Refining a minibinder against a FilR1 middle domain protein

The target is a protein from Haladaptatus, annotated as containing the middle domain of the methanogenesis regulatory protein FilR1. Its binding site combines an exposed strand, a neighbouring helix and loops, and the face of a sheet.

Target sequence: MEYPQFFNHLGEEEMDIPLDAVNNSTVIAATPRNPHAPLTYFTTAVREISSEQCLVVAPIISPEFIEASQPLLEAGTTLELIYDKAVFEMVRTKYEDELMSAFDMKKIALYIYPEELSFGLVIFDEQVFVHAYETSGQFSACLKSTDPMLYEWAKDKYAEYRDSARQIKDPSELP

Starting binder, 79 residues: SKADYSPSALRAYALVLKGVLEAKERGEAGAEVSEDPDGTLIVKLNPDRTADEALERLKAFFERQLSDESLAELYAAVS

This is the structural model for those sequences.
């Protein structure tokens, strides 16, 4: 069996995840009887954030992700967000009030990556979360790690995405 | 009971399995492999364990949780 989205990327992959660092991870997969397990795990971890900053690469948007972000902003955490163009358009049209509020609070830095994003990456409190999605947008698995090698990889990968992205300072701008 | 898992969930499991297989190939330490009551897979690096022990526990977890079809798909994905 060949699996092009996932394994086509392991050897020549934009991700280039250090596989030996993955050995120190927690993996939460959606199951038929508990399809929200990854989401619940991730949002629980977010409620316990203590770092001043949270770095996010997000290939999808949902009400649950918007709702999870609100306590962070209210607690004073700064969000650095990298969206692709499609996600940004959805946020701008469906969550304009939340977006404007975050900019007014000076708690958000928003970047638009010029190509489609295929996985999620979230970094806070020296923890790394790698999120897998179906093409439908279903959040199907969360891999969480505190491994220092994976953390350094994640920071480098985030910087790579950000360096290729355009910062949006006014949410009324269109790319 | 066993279930069919989505392709992206199997990809997350495949990452972990490949990580342990790479550790075995390099002669590196293995991991403590455990499961919580909800079926969450927990893999923690442990220098007192071998990669073969970690692989055995991962195999037991996957064989318990995955349908025959999903298990075959997972193993094909890492071969």
């Amino acid at each position: 069996m060949e699996y092009p989205q996932f394994f086509n990327h392991l050897g020549e992959e934009e991700m280039d995840i250090p596989l030996d660092a993955v050995n120190n991870s927690t993996v939460i997969a959606a199951t038929p009887r508990n399809p929200h397990a990854p989401l619940t795990y991730f949002t629980t971890a977010v409620r316990e954030i203590s770092s001043e900053q949270c770095l996010v690469v997000a290939p999808i948007i949902s009400p649950e992700f918007i709702e999870a972000s609100q306590p962070l902003l209210e607690a004073g955490t700064t969000l650095e967000l990298i969206y692709d163009k499609a996600v940004f358009e959805m946020v701008r049209t469906k969550y304009e009030d939340e977006l404007m509020s975050a900019f007014d609070m000076k708690k958000i830095a928003l970047y638009i990556y010029p190509e489609e994003l295929s996985f999620g990456l979230v970094i806070f409190d020296e923890q790394v979360f790698v999120h897998a999605y179906e093409t439908s947008g279903q959040f199907s698995a969360c891999l969480k790690s505190t491994d220092p090698m994976l953390y350094e990889w994640a920071k480098d990968k985030y910087a790579e995405y950000r360096d290729s992205a355009r910062q949006i300072k006014d949410p009324s701008e269109l790319p | 009971s066993k279930a069919d898992y989505s392709p992206s969930a199997l990809r997350a499991y495949a990452l972990v399995l490949k990580g342990v297989l790479e550790a075995k190939e390099r002669g590196e330490a293995g991991a403590e492999v455990s499961e919580d009551p909800d079926g969450t897979l927990i893999v923690k690096l442990n220098p007192d364990r071998t990669a073969d022990e970690a692989l055995e526990r991962l195999k037991a977890f996957f064989e318990r949780q995955l349908s025959d079809e999903s298990l075959a798909e997972l193993y094909a994905a890492v071969s």

The binder lays its first helix across the site and pairs its second strand with target Ser25 and Val27. Each round makes one or two swaps in the best design so far and compares the result with it. All structures and binding effects here are a model's predictions, and none has been measured.

The first round tries Val20→Lys, which is predicted to weaken binding. Binder Val20, in the first helix, only grazes target Asn23, and with lysine the model cannot place the binder reliably. So little contact explains little, though valine may help hold the binder's own fold. Val20 stays.

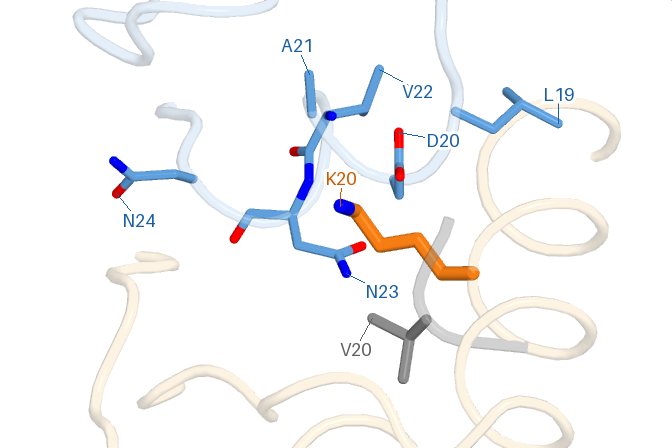
Val20→Lys laid onto the earlier pose near target Val22, Asn23 and Asn24, with the old side chain gray, the new one orange and the target blue. Throughout, dashed lines are the polar contacts of just the one model drawn; only those that persist from model to model count as bonds in the text.

For Val16→Thr + Leu41→Phe, the model reports impaired binding. Binder Val16 rests against target Val22, while Leu41 forms a backbone hydrogen bond with target Val27. The variant has no dependable bound position. A hydroxyl in a greasy contact or a bulky ring on the pairing strand could be responsible, and both swaps are dropped.

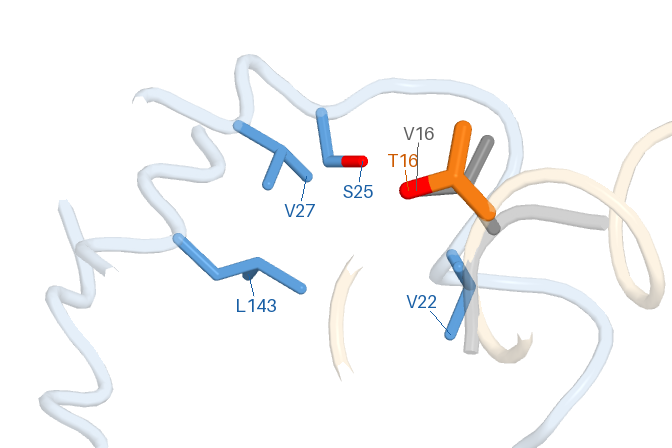
Val16→Thr with target Val22, Ser25, Val27 and Leu143.

Under Ser8→Arg + Tyr13→Met, the interface is expected to become weaker. In the first helix, Ser8 sits against target Ala132 and hydrogen bonds to Glu134 and Ser140, while Tyr13 covers target Val27 and Ala29. Again the model cannot settle on a placement. Arginine may be too long for serine's niche, or the ring may be missed. Neither swap is kept.

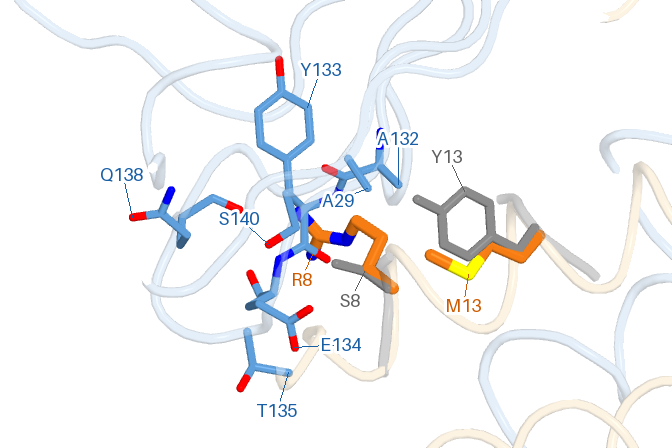
Ser8→Arg + Tyr13→Met laid onto the earlier pose near target Ala29, Ala132, Glu134 and Ser140.

Introducing Glu22→Gln is predicted to raise binding greatly. Both side chains, at this spot on the first helix, only brush target Leu19 and Asp20. The likely explanation is charge: glutamine keeps glutamate's shape but removes a negative charge near the target's aspartate. Gln22 is carried forward.

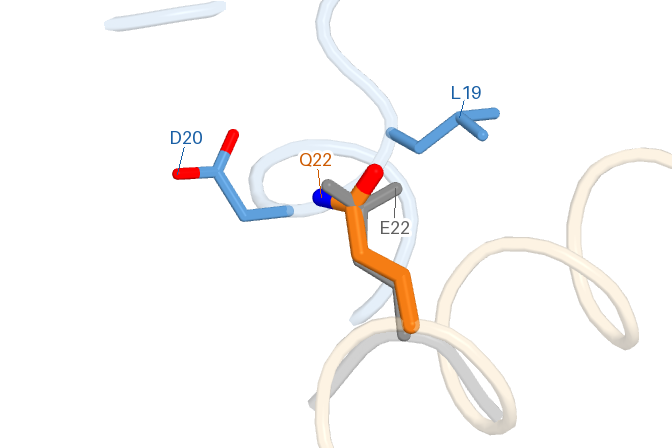
Glu22→Gln with target Leu19 and Asp20.

The Thr40→Asn variant is expected to bind more strongly than the best design so far. This position on the binder's pairing strand lies against target Ile28 before and after the swap, so the contacts do not explain the gain. Asparagine stays polar but lacks threonine's branch next to the backbone, which may ease the fit. Asn40 is kept.

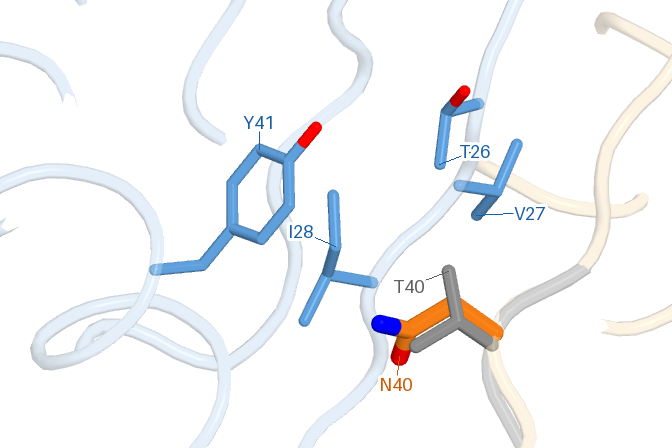
Thr40→Asn with target Thr26, Val27, Ile28 and Tyr41.

In the next round, Leu41→Ile is predicted to weaken binding. The backbone hydrogen bond to target Val27 survives, and binder Val16 even gains a contact with that residue. Nothing at the interface accounts for the loss, although isoleucine's shape may fit less well within the binder. Leu41 stays.

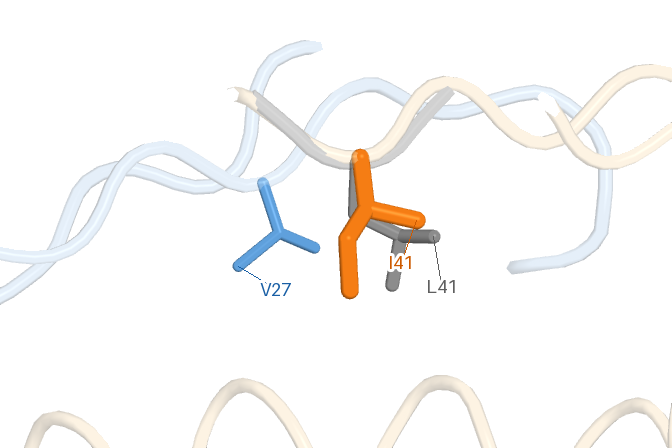
Leu41→Ile with target Val27.

Modelling Ser8→Tyr + Gln22→Lys gives impaired binding. Tyrosine leans on target Met1, Phe6, Tyr133 and Glu134, but gives up serine's hydrogen bonds to Tyr133 and Glu134, and binder Ser6 loses its packing against Glu134. Lys22 merely skims target Leu19 and Asp20, whereas glutamine sat against Leu19. Either swap could be costly, and both are discarded.

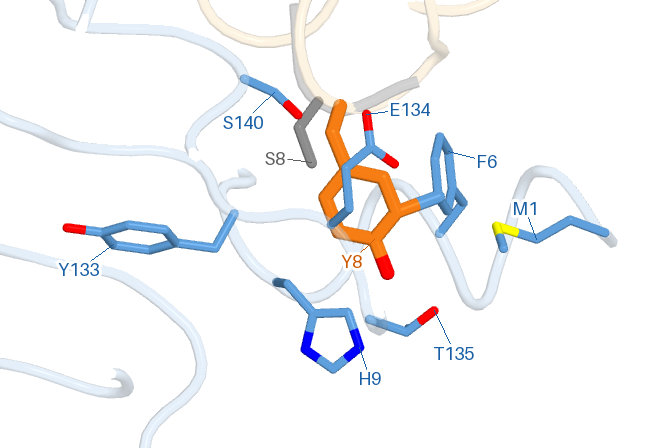
Ser8→Tyr with target Met1, Phe6, Tyr133 and Glu134.

With Gly19→Arg + Ser34→Thr, the computed interface becomes stronger. Gly19, in the first helix, hardly reaches the target, but arginine lays its long chain on target Leu19 and Val22 and hydrogen bonds to Asn23. Position 34, on the first strand, has no lasting target contact either way. Elsewhere, binder Arg11 leaves target Phe6, binder Val43 stops packing against Asn23, and binder Glu28 no longer sits near the like charge of Asp20. Arginine is the more plausible contributor, though it is not tested alone. Both swaps go forward.

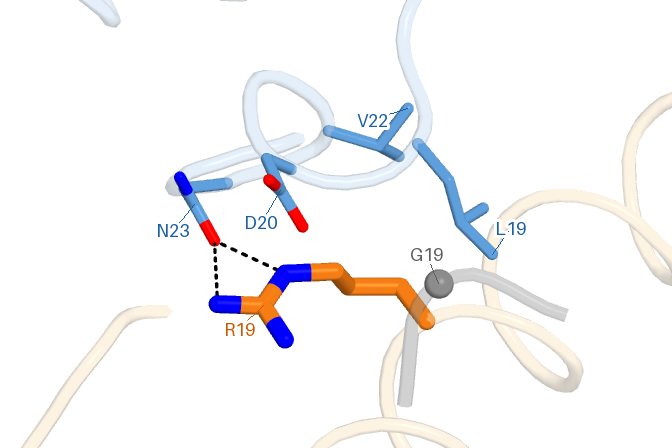
Gly19→Arg with target Leu19, Asp20, Val22 and Asn23.

Introducing Glu73→Pro is predicted to lower binding sharply. Glu73, in the binder's third helix, has no persistent target contact at this stage. Proline touches target Tyr3, and binder Arg11 returns to Phe6. Proline cannot donate a helical backbone hydrogen bond, however, so distortion of the helix probably outweighs these additions. Glu73 stays.

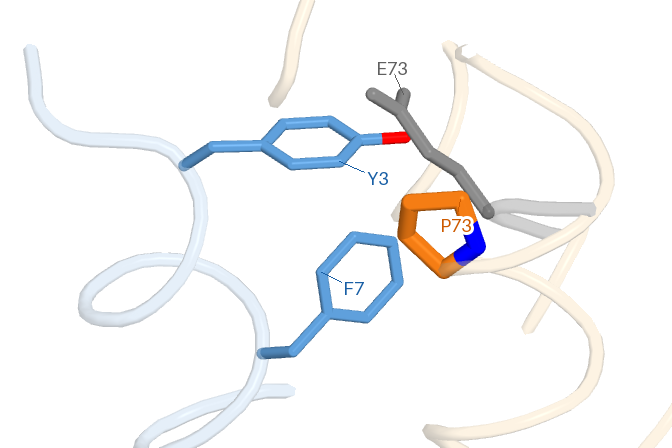
Glu73→Pro with target Tyr3 and Phe7.

The Asp4→Asn + Leu15→Ala variant is expected to bind far more weakly. Position 4, in the opening loop, just skirts target Pro32 in both forms. Leu15, in the first helix, presses on target Ile17 and Val22, whereas alanine scarcely reaches Leu19 and Val22. Binder Gln22 also loses a hydrogen bond it now makes to target Asp20. The missing hydrophobic bulk is the likelier cause, but the pair cannot prove it. Both swaps are dropped.

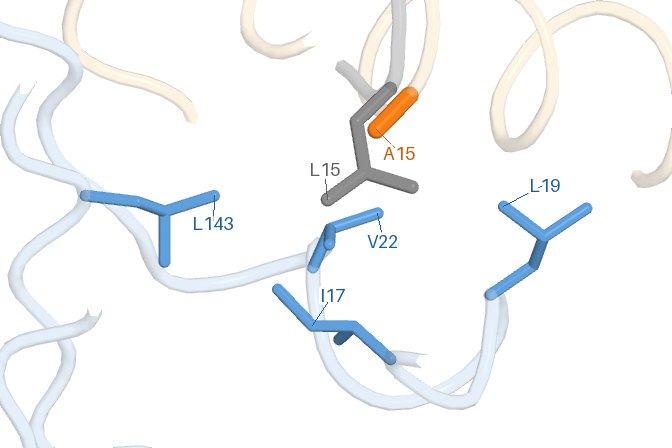
Leu15→Ala with target Ile17, Leu19, Val22 and Leu143.

Pro7→Glu is predicted to leave binding about unchanged. Both residues, at the start of the first helix, make only glancing contact with target Glu134, and binder Ala3 loses its contact with target Pro32. The new charge is perhaps too exposed to solvent to matter. With nothing gained, Pro7 stays.

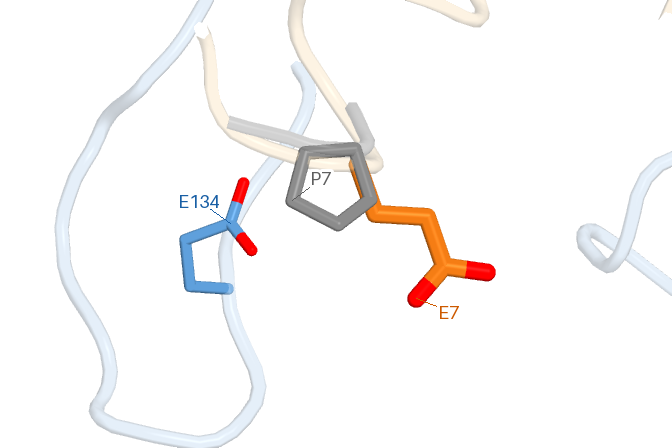
Pro7→Glu with target Glu134.

For Gln22→Glu, the model reports severely impaired binding. Glutamine lies on target Leu19 and hydrogen bonds to Asp20, while glutamate loses both contacts and brings a like charge close to that aspartate. A new salt bridge from binder Arg19 to Asp20 does not compensate. This reversal supports the charge explanation for the earlier swap here, and Gln22 stays.

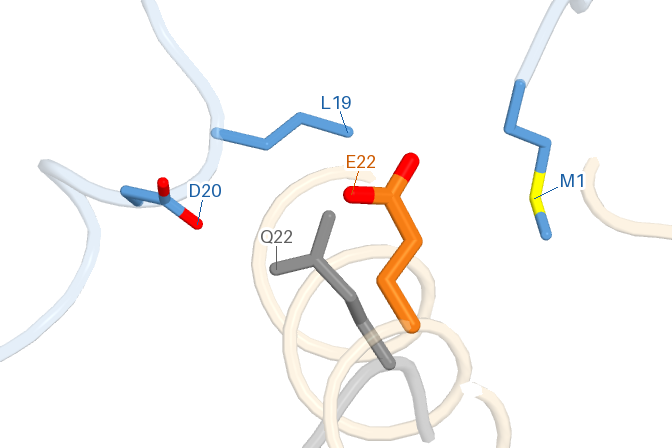
Gln22→Glu with target Met1, Leu19 and Asp20.

Under Ser8→Asp + Asn40→Val, the interface is expected to become much weaker. Aspartate loses serine's hydrogen bonds and its contact with target Ala132, and rests against the similarly acidic Glu134. Valine meets target Ile28 just as asparagine does. The change at position 8 looks damaging, but valine may share the blame. Neither is kept.

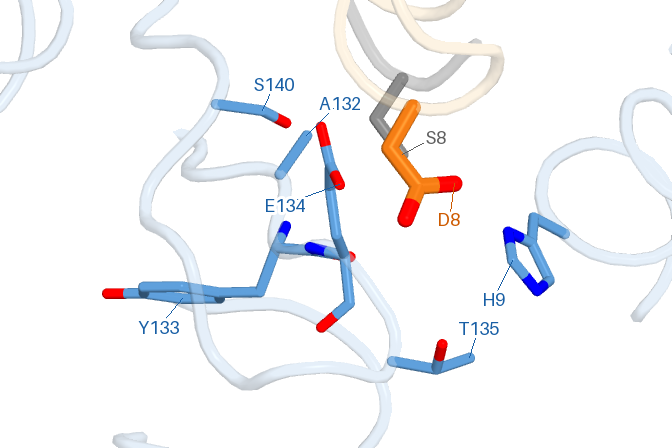
Ser8→Asp with target Ala132, Tyr133, Glu134 and Ser140.

Introducing Ala12→Leu + Tyr13→Phe is predicted to raise binding. Ala12, in the first helix, has only faint contact with target Val27 and Ala141, while leucine reaches Ala132, Ala141, Cys142 and Leu143 on the sheet. Phenylalanine covers target Val27 and Ala29 as tyrosine did, without the hydroxyl. Binder Ala3 loses its contact with Pro32. Both swaps make the helix face more hydrophobic, and both are carried forward.

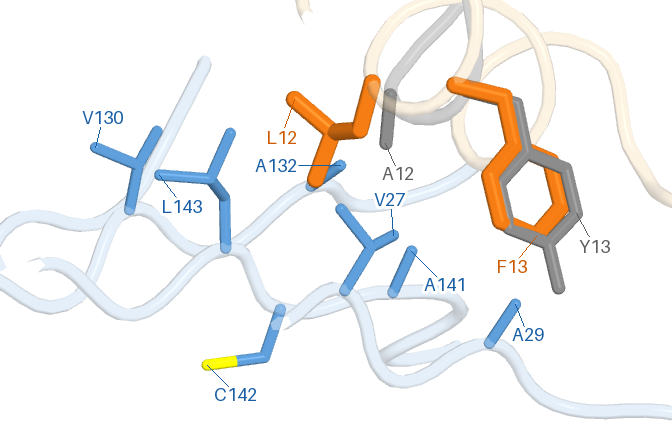
Ala12→Leu + Tyr13→Phe with target Val27, Ala29, Ala132, Ala141, Cys142 and Leu143.

The Lys18→Glu variant is expected to bind far more weakly. Both side chains reach from the first helix to target Leu19, but the charge is reversed one residue away from target Asp20, so repulsion is a reasonable inference. Contacts also reshuffle around binder Tyr5, Ser6 and Ser8, with Ser8 losing its hydrogen bond to the backbone of target Tyr133. Lys18 stays.

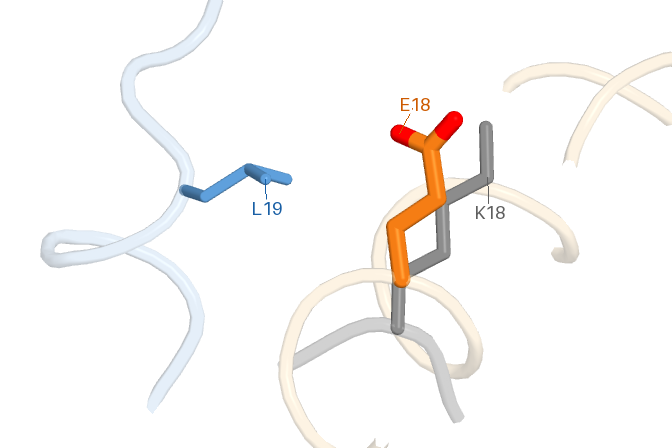
Lys18→Glu with target Leu19.

Leu12→Ala is predicted to leave binding much as it is. Leucine's snug contacts with the sheet give way to light touches on target Leu10, Val27, Ala141 and Leu143, at no evident cost. Because this variant retains Phe13, it points to Tyr13→Phe as the main source of the earlier gain, perhaps because a plain ring better suits nonpolar Val27 and Ala29. Leu12 stays, as alanine offers no advantage.

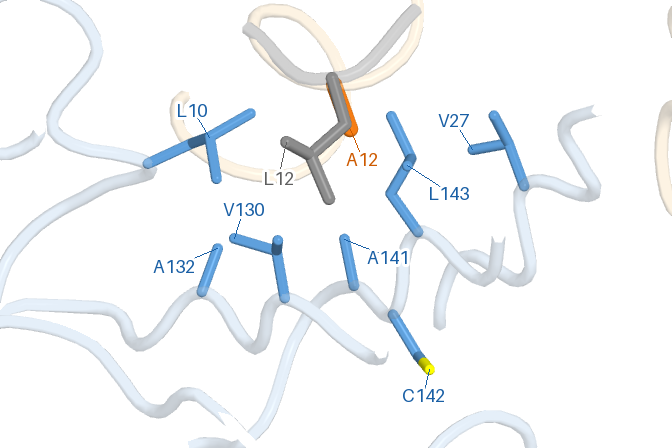
Leu12→Ala with target Val27, Ala132, Ala141 and Leu143.

For Asn40→Ile, the model reports severely impaired binding. Isoleucine still meets target Ile28, but the binder shifts on the target. Binder Tyr5 loses its packing on target Ala29 and Thr31, and Ser6 its hydrogen bond to Ser140, although both find new hydrogen bonds involving the backbone. Threonine, valine and isoleucine all branch next to the backbone, and all appear in designs that trail their asparagine counterparts, so that shape may fit poorly here. Asn40 stays.

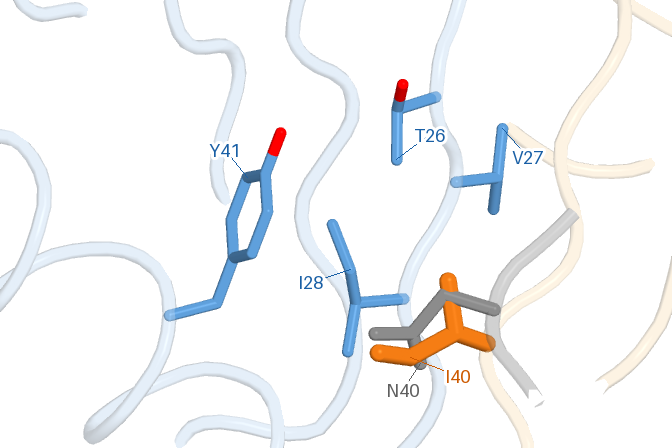
Asn40→Ile with target Thr26, Val27, Ile28 and Tyr41.

The best design overall carries Ala12→Leu + Tyr13→Phe + Gly19→Arg + Glu22→Gln + Ser34→Thr + Thr40→Asn. It is predicted to bind far better than the starting design, and the model is confident in its interface.

Final binder: SKADYSPSALRLFALVLKRVLQAKERGEAGAEVTEDPDGNLIVKLNPDRTADEALERLKAFFERQLSDESLAELYAAVS

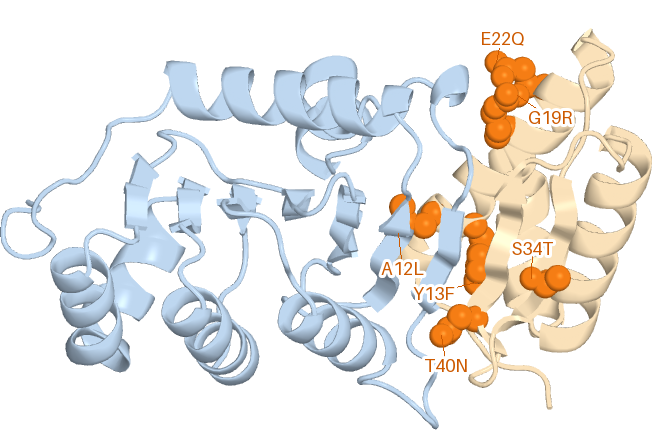
The whole final complex, with the target pale blue, the binder pale orange and the side chains that differ from the start as orange spheres.

The predictions favor a binder that pairs a strand with target Asn24, Ser25 and Val27 through the backbones of binder positions 41, 43 and 45. On that strand they prefer leucine at 41, and asparagine at 40 over a branched or greasier residue, even though it faces target Ile28.

Along the first helix, they favor phenylalanine at 13 over target Val27 and Ala29, while 12 accepts leucine or alanine. Leucine at 15, against target Ile17 and Val22, and a small hydrogen-bonding serine at 8, beside target Tyr133 and Glu134, also look worth keeping, though both are tested only in paired swaps.

The clearest predicted preference concerns target Leu19 and Asp20. The binder does best there with neutral glutamine at 22, lysine at 18 and probably arginine at 19, while its Arg26 keeps a salt bridge to Asp20. The swaps to avoid, by these predictions, are acidic residues at 18 or 22, lysine at 20 and proline at 73 in the third helix.